Researcher: The target is an SH3b domain-containing protein, with this sequence: MSLLAVLASGAQAVDYRSTARHGVIVYDAPADTASKRFILSANIPLEMLSEQGDWIRVRDRDGTLSWIKKSDVVARRYVQVSRMSAVHQAANKSSATIYKVERNVLLELLDSAGSGWLKVKHRDGPIGFIRIEDVWGA

The starting nanobody is: QLQLVESGGGLVQAGGSMRLSCAASGSSDFPFTGWHRQAPGKQRELVAAINDEIIHEDDSVKGRFTISRDNTKNTVYLQMNSLKVEDTAVYYCARSRRLFDPPKYWGQGTQVTVSS

The predicted pose of the binder on its target:
């Protein structure tokens, strides 16, 4: 038995990107002639699984696999709120809540704050901290 | 040109409940609806605010006041429970662009009086 194969401790960090603009199309296969599955808004987080030429295989929040053009994603990170959640002044549960955000709201991911907290920014609100378990895309 | 009309104020006994309404007409780039209050001799203060994505309720009223909206009626509500005499104030509906920005548009205000 290989010790390395059993440990699986080298799990790769999940690689996320966001859609570059409104109206981005995802496809069934890595070709312009493939069936179009969805049209996405800007800043939607997607898990990058693999690359094939100008195409990226991605997984969305619902676990659906599809293909997107490499030019249609950007490295700027967003997370999507899974349920109405609090954004706090500091990275701990006892800190004051600045505001709550609705399910499906997109927040710019500014930094990992450790211990299950993310530093985030809503366009219309101040920077704050949200629990990683309350979002998808990190 | 945005117009804001508050309703629902009046006299209520301490411990009671009251619901304020803010109906908006016209269009605007000012998506936050805020409820502010001004007690006699005090500065106007933000009590709660809401847009499509964010809800804010000030710590002084958290757990007692709930802000909500009805998208089909372009109306925002402030449900006030467990009212205290110190909640007595003129309550104003207001619109701003971002949470905590100074409001651009104000309603006329509605008096809430909490008696002991």
């Amino acid at each position: 038995m290989s010790l390395l194969a059993v440990l699986a401790s080298g799990a790769q960090a999940v690689d996320y990107r966001s859609t570059a603009r409104h109206g981005v199309i995802v496809y069934d296969a890595p070709a312009d002639t493939a069936s179009k599955r969805f049209i996405l808004s800007a800043n939607i987080p997607l898990e990058m699984l693999s690359e094939q030429g100008d195409w990226i295989r991605v997984r969305d929040r619902d676990g659906t696999l599809s293909w997107i053009k490499k030019s249609d994603v950007v490295a700027r990170r967003y997370v999507q709120v899974s349920r109405m959640s609090a954004v706090h002044q500091a990275a701990n549960k006892s800190s004051a809540t600045i505001y709550k955000v609705e399910r499906n709201v997109l927040l710019e991911l500014l930094d990992s704050a450790g211990s299950g907290w993310l530093k985030v920014k809503h366009r219309d609100g101040p920077i704050g901290f949200i629990r990683i378990e309350d979002v998808w895309g990190a | 040109q945005l117009q804001l009309v508050e309703s629902g104020g009046g006299l209520v006994q301490a411990g009671g409940s009251m619901r304020l309404s803010c109906a908006a007409s016209g269009s605007s780039d000012f998506p936050f609806t805020g409820w502010h209050r001004q007690a006699p001799g005090k500065q106007r203060e933000l009590v709660a605010a809401i847009n499509d994505e964010i809800i804010h309720e000030d710590d002084s009223v958290k757990g007692r006041f709930t802000i909500s909206r009805d998208n089909t009626k372009n109306t925002v509500y402030l449900q006030m429970n467990s009212l205290k005499v110190e909640d007595t104030a003129v309550y104003y509906c207001a619109r701003s662009r971002r949470l905590f920005d100074p409001p651009k548009y104000w309603g006329q205000g509605t008096q809430v009086t909490v008696s002991s």

Modeller: Every structure and binding effect here comes from a prediction of the complex, and none is measured.

Researcher: The first candidate is His56→Met, in the binder's CDR2. What does the histidine touch, and what happens?

Modeller: It hydrogen-bonds to the backbone of target Ile98. Computed binding goes up, so this becomes the reference, the design that later replacements build on. Methionine only grazes target Ile98 and Tyr99. A flexible, nonpolar side chain may suit that hydrophobic patch, though such light contact explains little.

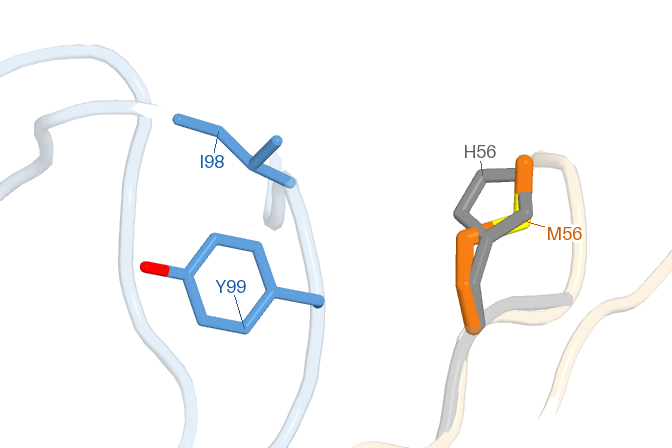
His56→Met beside target Ile98 and Tyr99, with the old side chain gray, the new one orange and target residues blue. These views use one predicted model apiece and draw its polar contacts as dashes; only those that persist from model to model count as bonds in the text.

Researcher: What about Ile55→Ser/Leu99→Asn?

Modeller: Binder Ile55 shares a backbone hydrogen bond with target Lys100. Binder Leu99, in CDR3, shares one with target Asp124 and rests against target Tyr99. The pair is predicted to weaken binding greatly, and no reliable complex emerges. Small polar side chains may support these backbone pairings poorly, but the two effects can't be separated.

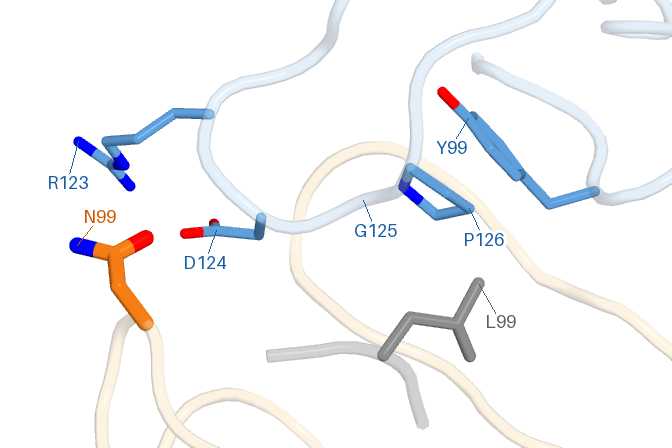
Leu99→Asn laid onto the reference's pose, with target Tyr99 and Arg123 through Pro126.

Researcher: And Met56→Tyr/Lys104→Asp?

Modeller: The methionine brushes target Ile98 and Tyr99, while the lysine has no lasting target contact. This candidate comes out behind in the prediction. The new tyrosine just reaches Ile98 and the aspartate finds no partner, so the contacts don't show whether the ring or the charge reversal is responsible.

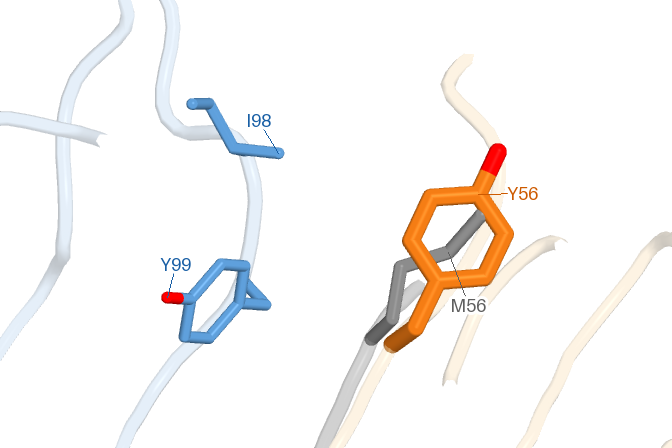
Met56→Tyr with target Ile98 and Tyr99.

Researcher: How does Phe32→Arg, in CDR1, fare?

Modeller: The phenylalanine lies against target Asp124. Computed binding goes down sharply. Despite its opposite charge, arginine makes no stable contact there. Binder Glu53 also stops packing against target His122, and binder Leu99 loses its hold on target Tyr99 and Asp124. The long, charged side chain seems to unsettle both other binding loops.

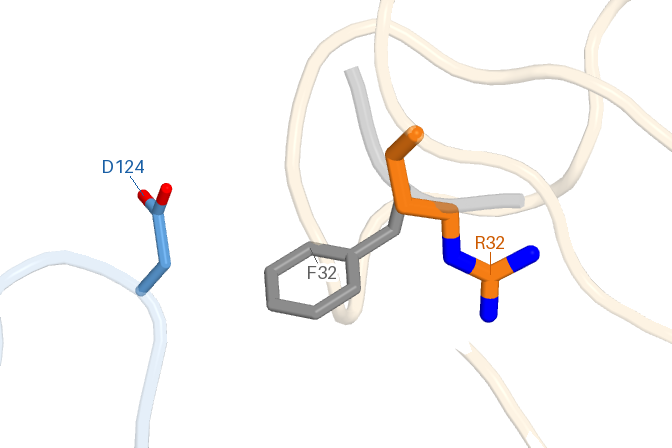
Phe32→Arg with target Asp124.

Researcher: What does Glu53→Asn/Phe100→Val do?

Modeller: Binder Glu53 pairs backbones with target Glu102, touches target Val105 and His122, and hydrogen-bonds to that histidine. Binder Phe100 sits against target Ile98 and Pro126. The predicted effect is strongly negative, with no dependable placement of the binder. Disturbing contacts in two loops at once may be too much.

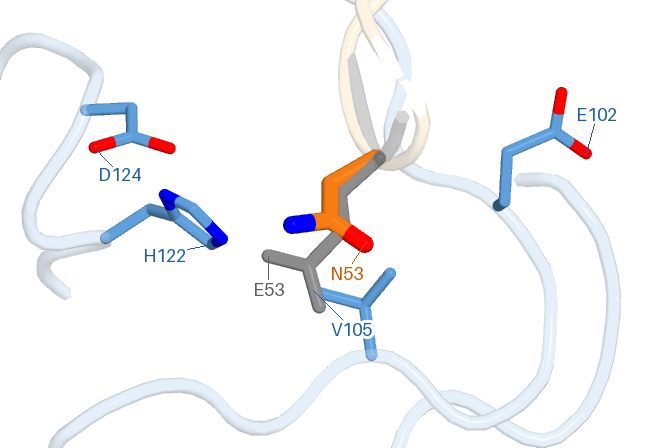
Glu53→Asn with target Glu102, Val105, His122 and Asp124.

Researcher: What about Ile55→Glu?

Modeller: That isoleucine makes the backbone bond to target Lys100. The candidate comes out far behind in the prediction. Glutamate keeps the bond and adds a salt bridge to Lys100, but it also approaches target Glu102. Repulsion there, or the loss of a hydrophobic residue that favors strands, probably outweighs the bridge.

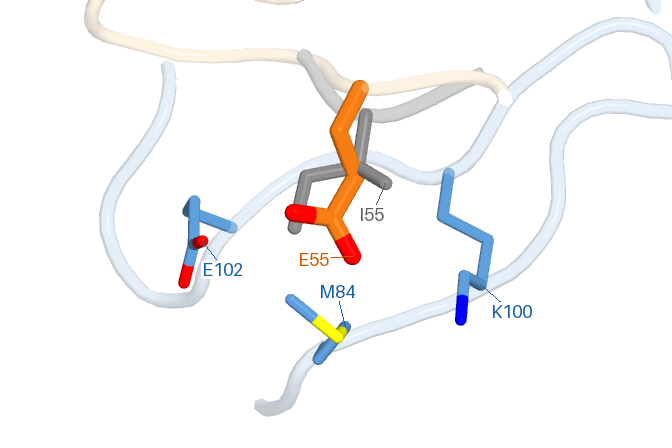
Ile55→Glu with target Met84, Lys100 and Glu102.

Researcher: And Glu53→Pro?

Modeller: The glutamate contacts target Val105 and His122 and the backbone of Glu102. Computed binding goes down steeply, and the binder's position becomes uncertain. Proline lacks an amide hydrogen and restricts the backbone, which likely spoils its pairing with the target.

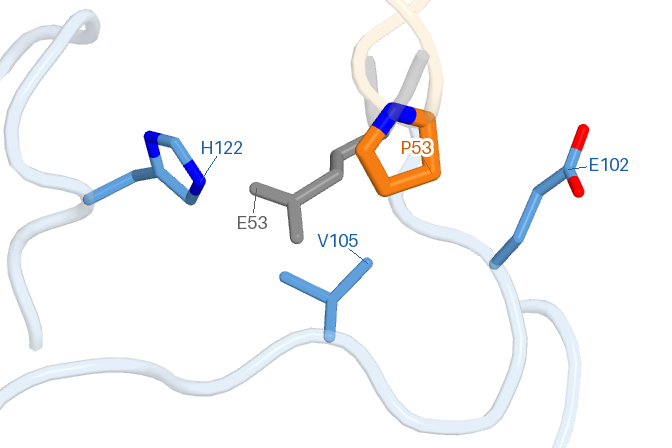
Glu53→Pro with target Glu102, Val105 and His122.

Researcher: What happens with Phe30→Ala?

Modeller: This CDR1 phenylalanine has no consistent contact with the target. The replacement is predicted to strengthen binding and joins Met56 in the reference. Alanine makes no regular contact either, so the interface offers no explanation. An indirect effect on loop shape is possible.

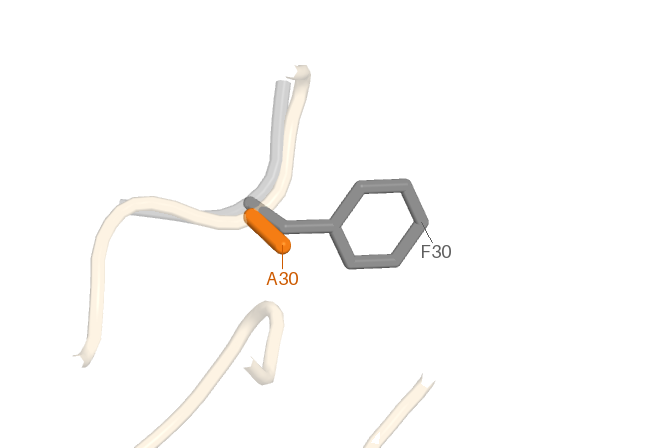
Phe30→Ala, with no target residue near enough to draw.

Researcher: How about Leu99→Tyr?

Modeller: The leucine leans on target Tyr99 and bonds to the backbone of target Asp124. The predicted effect is heavily negative, leaving no trustworthy arrangement of the two proteins. A larger, rigid ring may not fit where the backbones must meet.

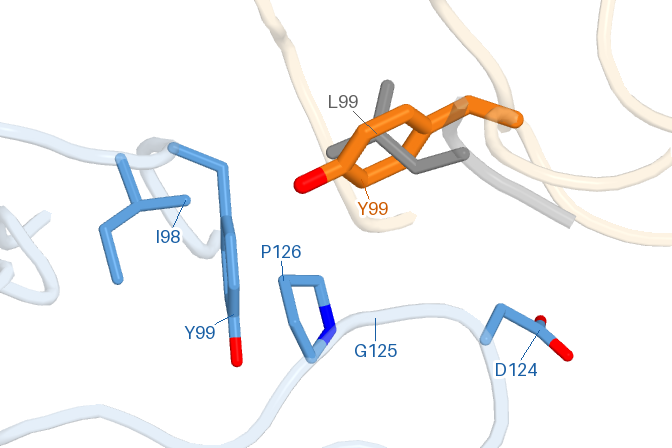
Binder Leu99→Tyr with target Ile98, Tyr99 and Asp124 through Pro126.

Researcher: What does Phe100→Val do alone?

Modeller: The ring spans target Ile98 and Pro126. Computed binding goes down. Valine keeps Pro126 but loses Ile98, apparently being too short for both. The setback is milder than with Glu53→Asn/Phe100→Val, hinting that the asparagine contributes there, although the reference differs.

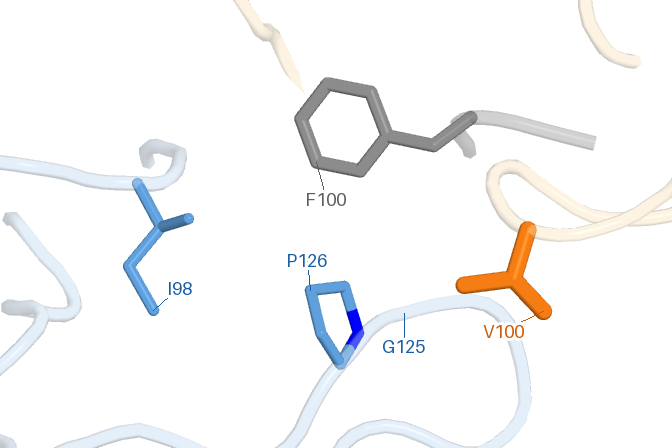
Phe100→Val with target Ile98, Gly125 and Pro126.

Researcher: And Asn51→Leu/Leu99→Ile?

Modeller: Binder Asn51 skims target Asp124, and Leu99 engages that aspartate and target Tyr99. This candidate falls far behind in the prediction, without a convincing bound structure. Leucine may be unwelcome beside a charge, or isoleucine's branch next to the backbone may hinder pairing. Either replacement could account for it.

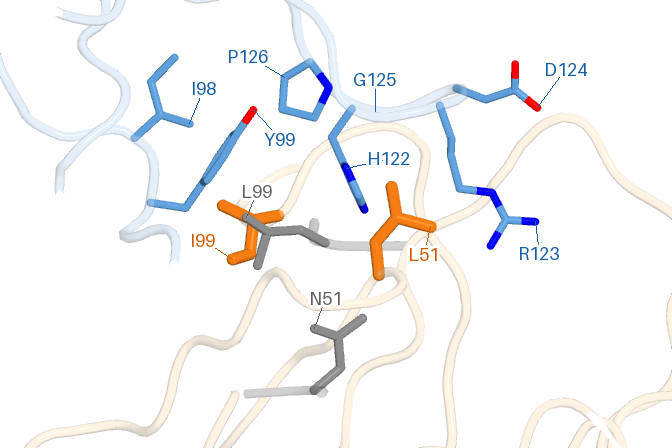
Asn51→Leu/Leu99→Ile with target Ile98, Tyr99 and His122 through Pro126.

Researcher: What about Phe32→Leu/Glu53→Ala?

Modeller: The phenylalanine touches target Asp124, and the glutamate engages target Glu102, Val105 and His122. The predicted effect is positive, and both replacements enter the reference. Leu32 has no persistent target contact. Ala53 gives up the hydrogen bond to His122 but keeps the packing and backbone bond. Binder Asn51 now hydrogen-bonds to Asp124, and binder Ile54 trades His122 for Asp124, though binder Asp52 also nears that like charge. Removing an acid near target Glu102 and Asp124 may help the loop settle, but neither replacement can be credited alone.

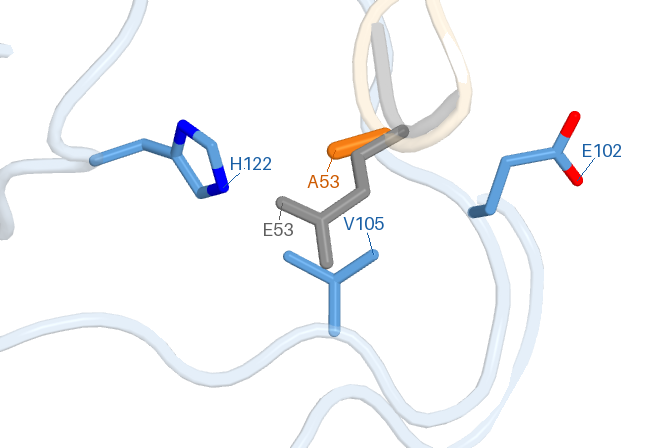
Glu53→Ala with target Glu102, Val105 and His122.

Researcher: How does Ile55→Thr/Arg98→Asn compare?

Modeller: In this reference, binder Ile55 touches target Met84 as well as bonding to Lys100. Binder Arg98 lies on target Asp124 and hydrogen-bonds to the backbones of target Arg123 and Gly125, despite the like charge of target Lys121 nearby. Computed binding goes down a long way. Threonine keeps the backbone bond but loses Met84, and asparagine keeps only Asp124. Binder Leu99 leaves target Tyr99 and Pro126, and binder Phe100 leaves target Ile98. New contacts from Phe100 to target Gly125 and from binder Lys62 to the backbone of target Thr97 evidently don't compensate. The arginine may brace CDR3, though its role isn't isolated.

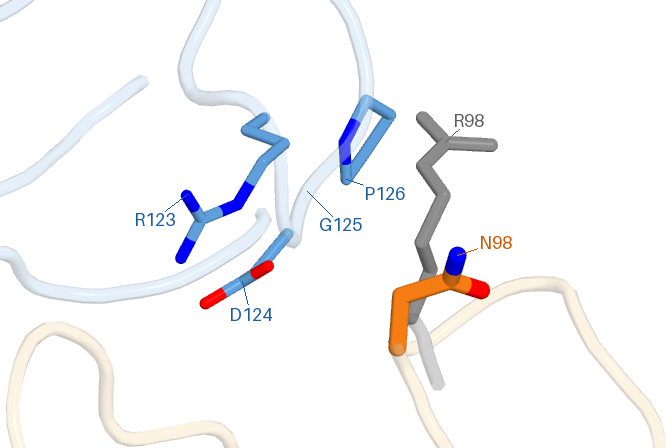
Arg98→Asn with target Arg123 through Pro126.

Researcher: And Ala53→His/Met56→Tyr?

Modeller: The alanine contacts target Glu102, Val105 and His122, and the methionine now rests on target Tyr99. The pair is predicted to weaken binding. Histidine preserves alanine's contacts, and binder Asp52 no longer crowds target Asp124, but the new tyrosine loses Tyr99 and only brushes target Ile98. Both candidates carrying Tyr56 fall behind, which casts suspicion on it without proving the case.

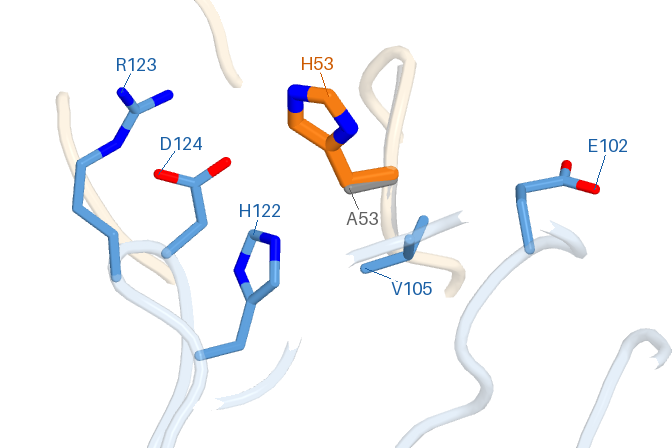
Ala53→His with target Glu102, Val105 and His122 through Asp124.

Researcher: What does Ile54→Val/Arg98→Ser do?

Modeller: Binder Ile54 nestles against target Tyr99 and Asp124, while Arg98 grips the target loop from Arg123 to Gly125. The predicted effect is strongly negative, and no well-defined complex results. Shortening both side chains plausibly removes packing and hydrogen bonds around Asp124, with each one's share unknown.

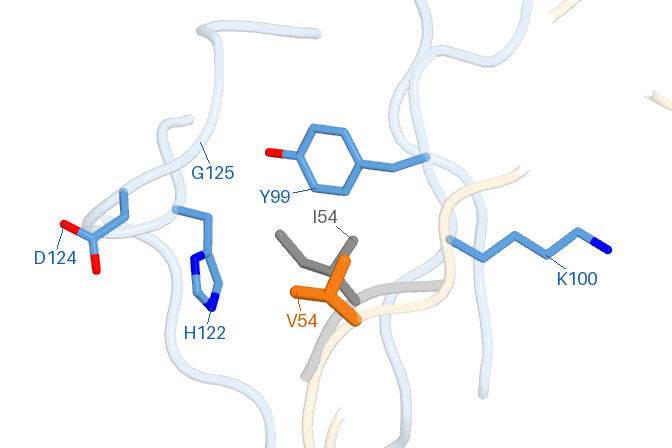
Ile54→Val with target Tyr99, Lys100, His122, Asp124 and Gly125.

Researcher: What about Ala53→Ile?

Modeller: The alanine sits against target Val105 and His122, its backbone bonded to Glu102. Computed binding goes down sharply, and the binder can't be placed with confidence. Since glutamate and histidine both keep these contacts, size alone is an unlikely cause. Branching close to the backbone may be the difficulty.

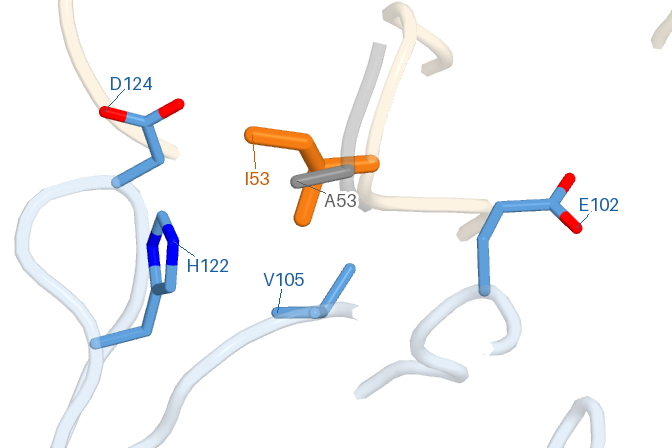
Ala53→Ile with target Glu102, Val105, His122 and Asp124.

Researcher: Which design is best overall?

Modeller: The one carrying Phe30→Ala/Phe32→Leu/Glu53→Ala/His56→Met. It comes out far ahead of the starting nanobody in the prediction, with a confidently modelled interface. Its sequence is: QLQLVESGGGLVQAGGSMRLSCAASGSSDAPLTGWHRQAPGKQRELVAAINDAIIMEDDSVKGRFTISRDNTKNTVYLQMNSLKVEDTAVYYCARSRRLFDPPKYWGQGTQVTVSS

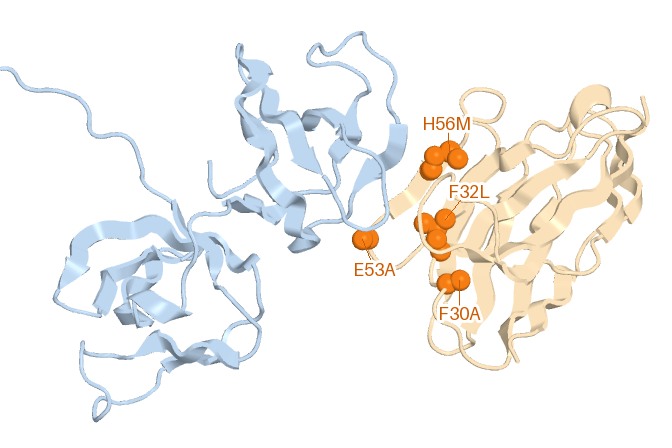
The whole final complex, with the target pale blue, the binder pale orange and side chains that differ from the start as orange spheres.

Researcher: What does this target want from a binder?

Modeller: The predictions favor backbone hydrogen bonds from binder positions 53, 55 and 99 to target Glu102, Lys100 and Asp124, surrounded by mostly nonpolar packing. In CDR2, that means a polar Asn51 for target Asp124, a compact Ala53 against target Val105 and His122, hydrophobic Ile54 and flexible Met56 on target Tyr99, and Ile55 on target Met84.

In CDR3, they favor a long hydrogen-bond donor, Arg98, for the target's Arg123 to Gly125 loop, Leu99 against target Tyr99 and Pro126, and a Phe100 ring that reaches both target Ile98 and Pro126. CDR1 does well with the smaller Ala30 and Leu32, neither in steady contact.

They disfavor arginine at binder position 32, proline or isoleucine at 53, glutamate at 55, tyrosine at 99 and valine at 100. Tyrosine at 56 and shorter side chains at 98 also look unfavorable, though only in paired replacements. Neither charge placed beside an opposite one on the target improves computed binding, so preserving the backbone pairing and its packing looks the safer choice.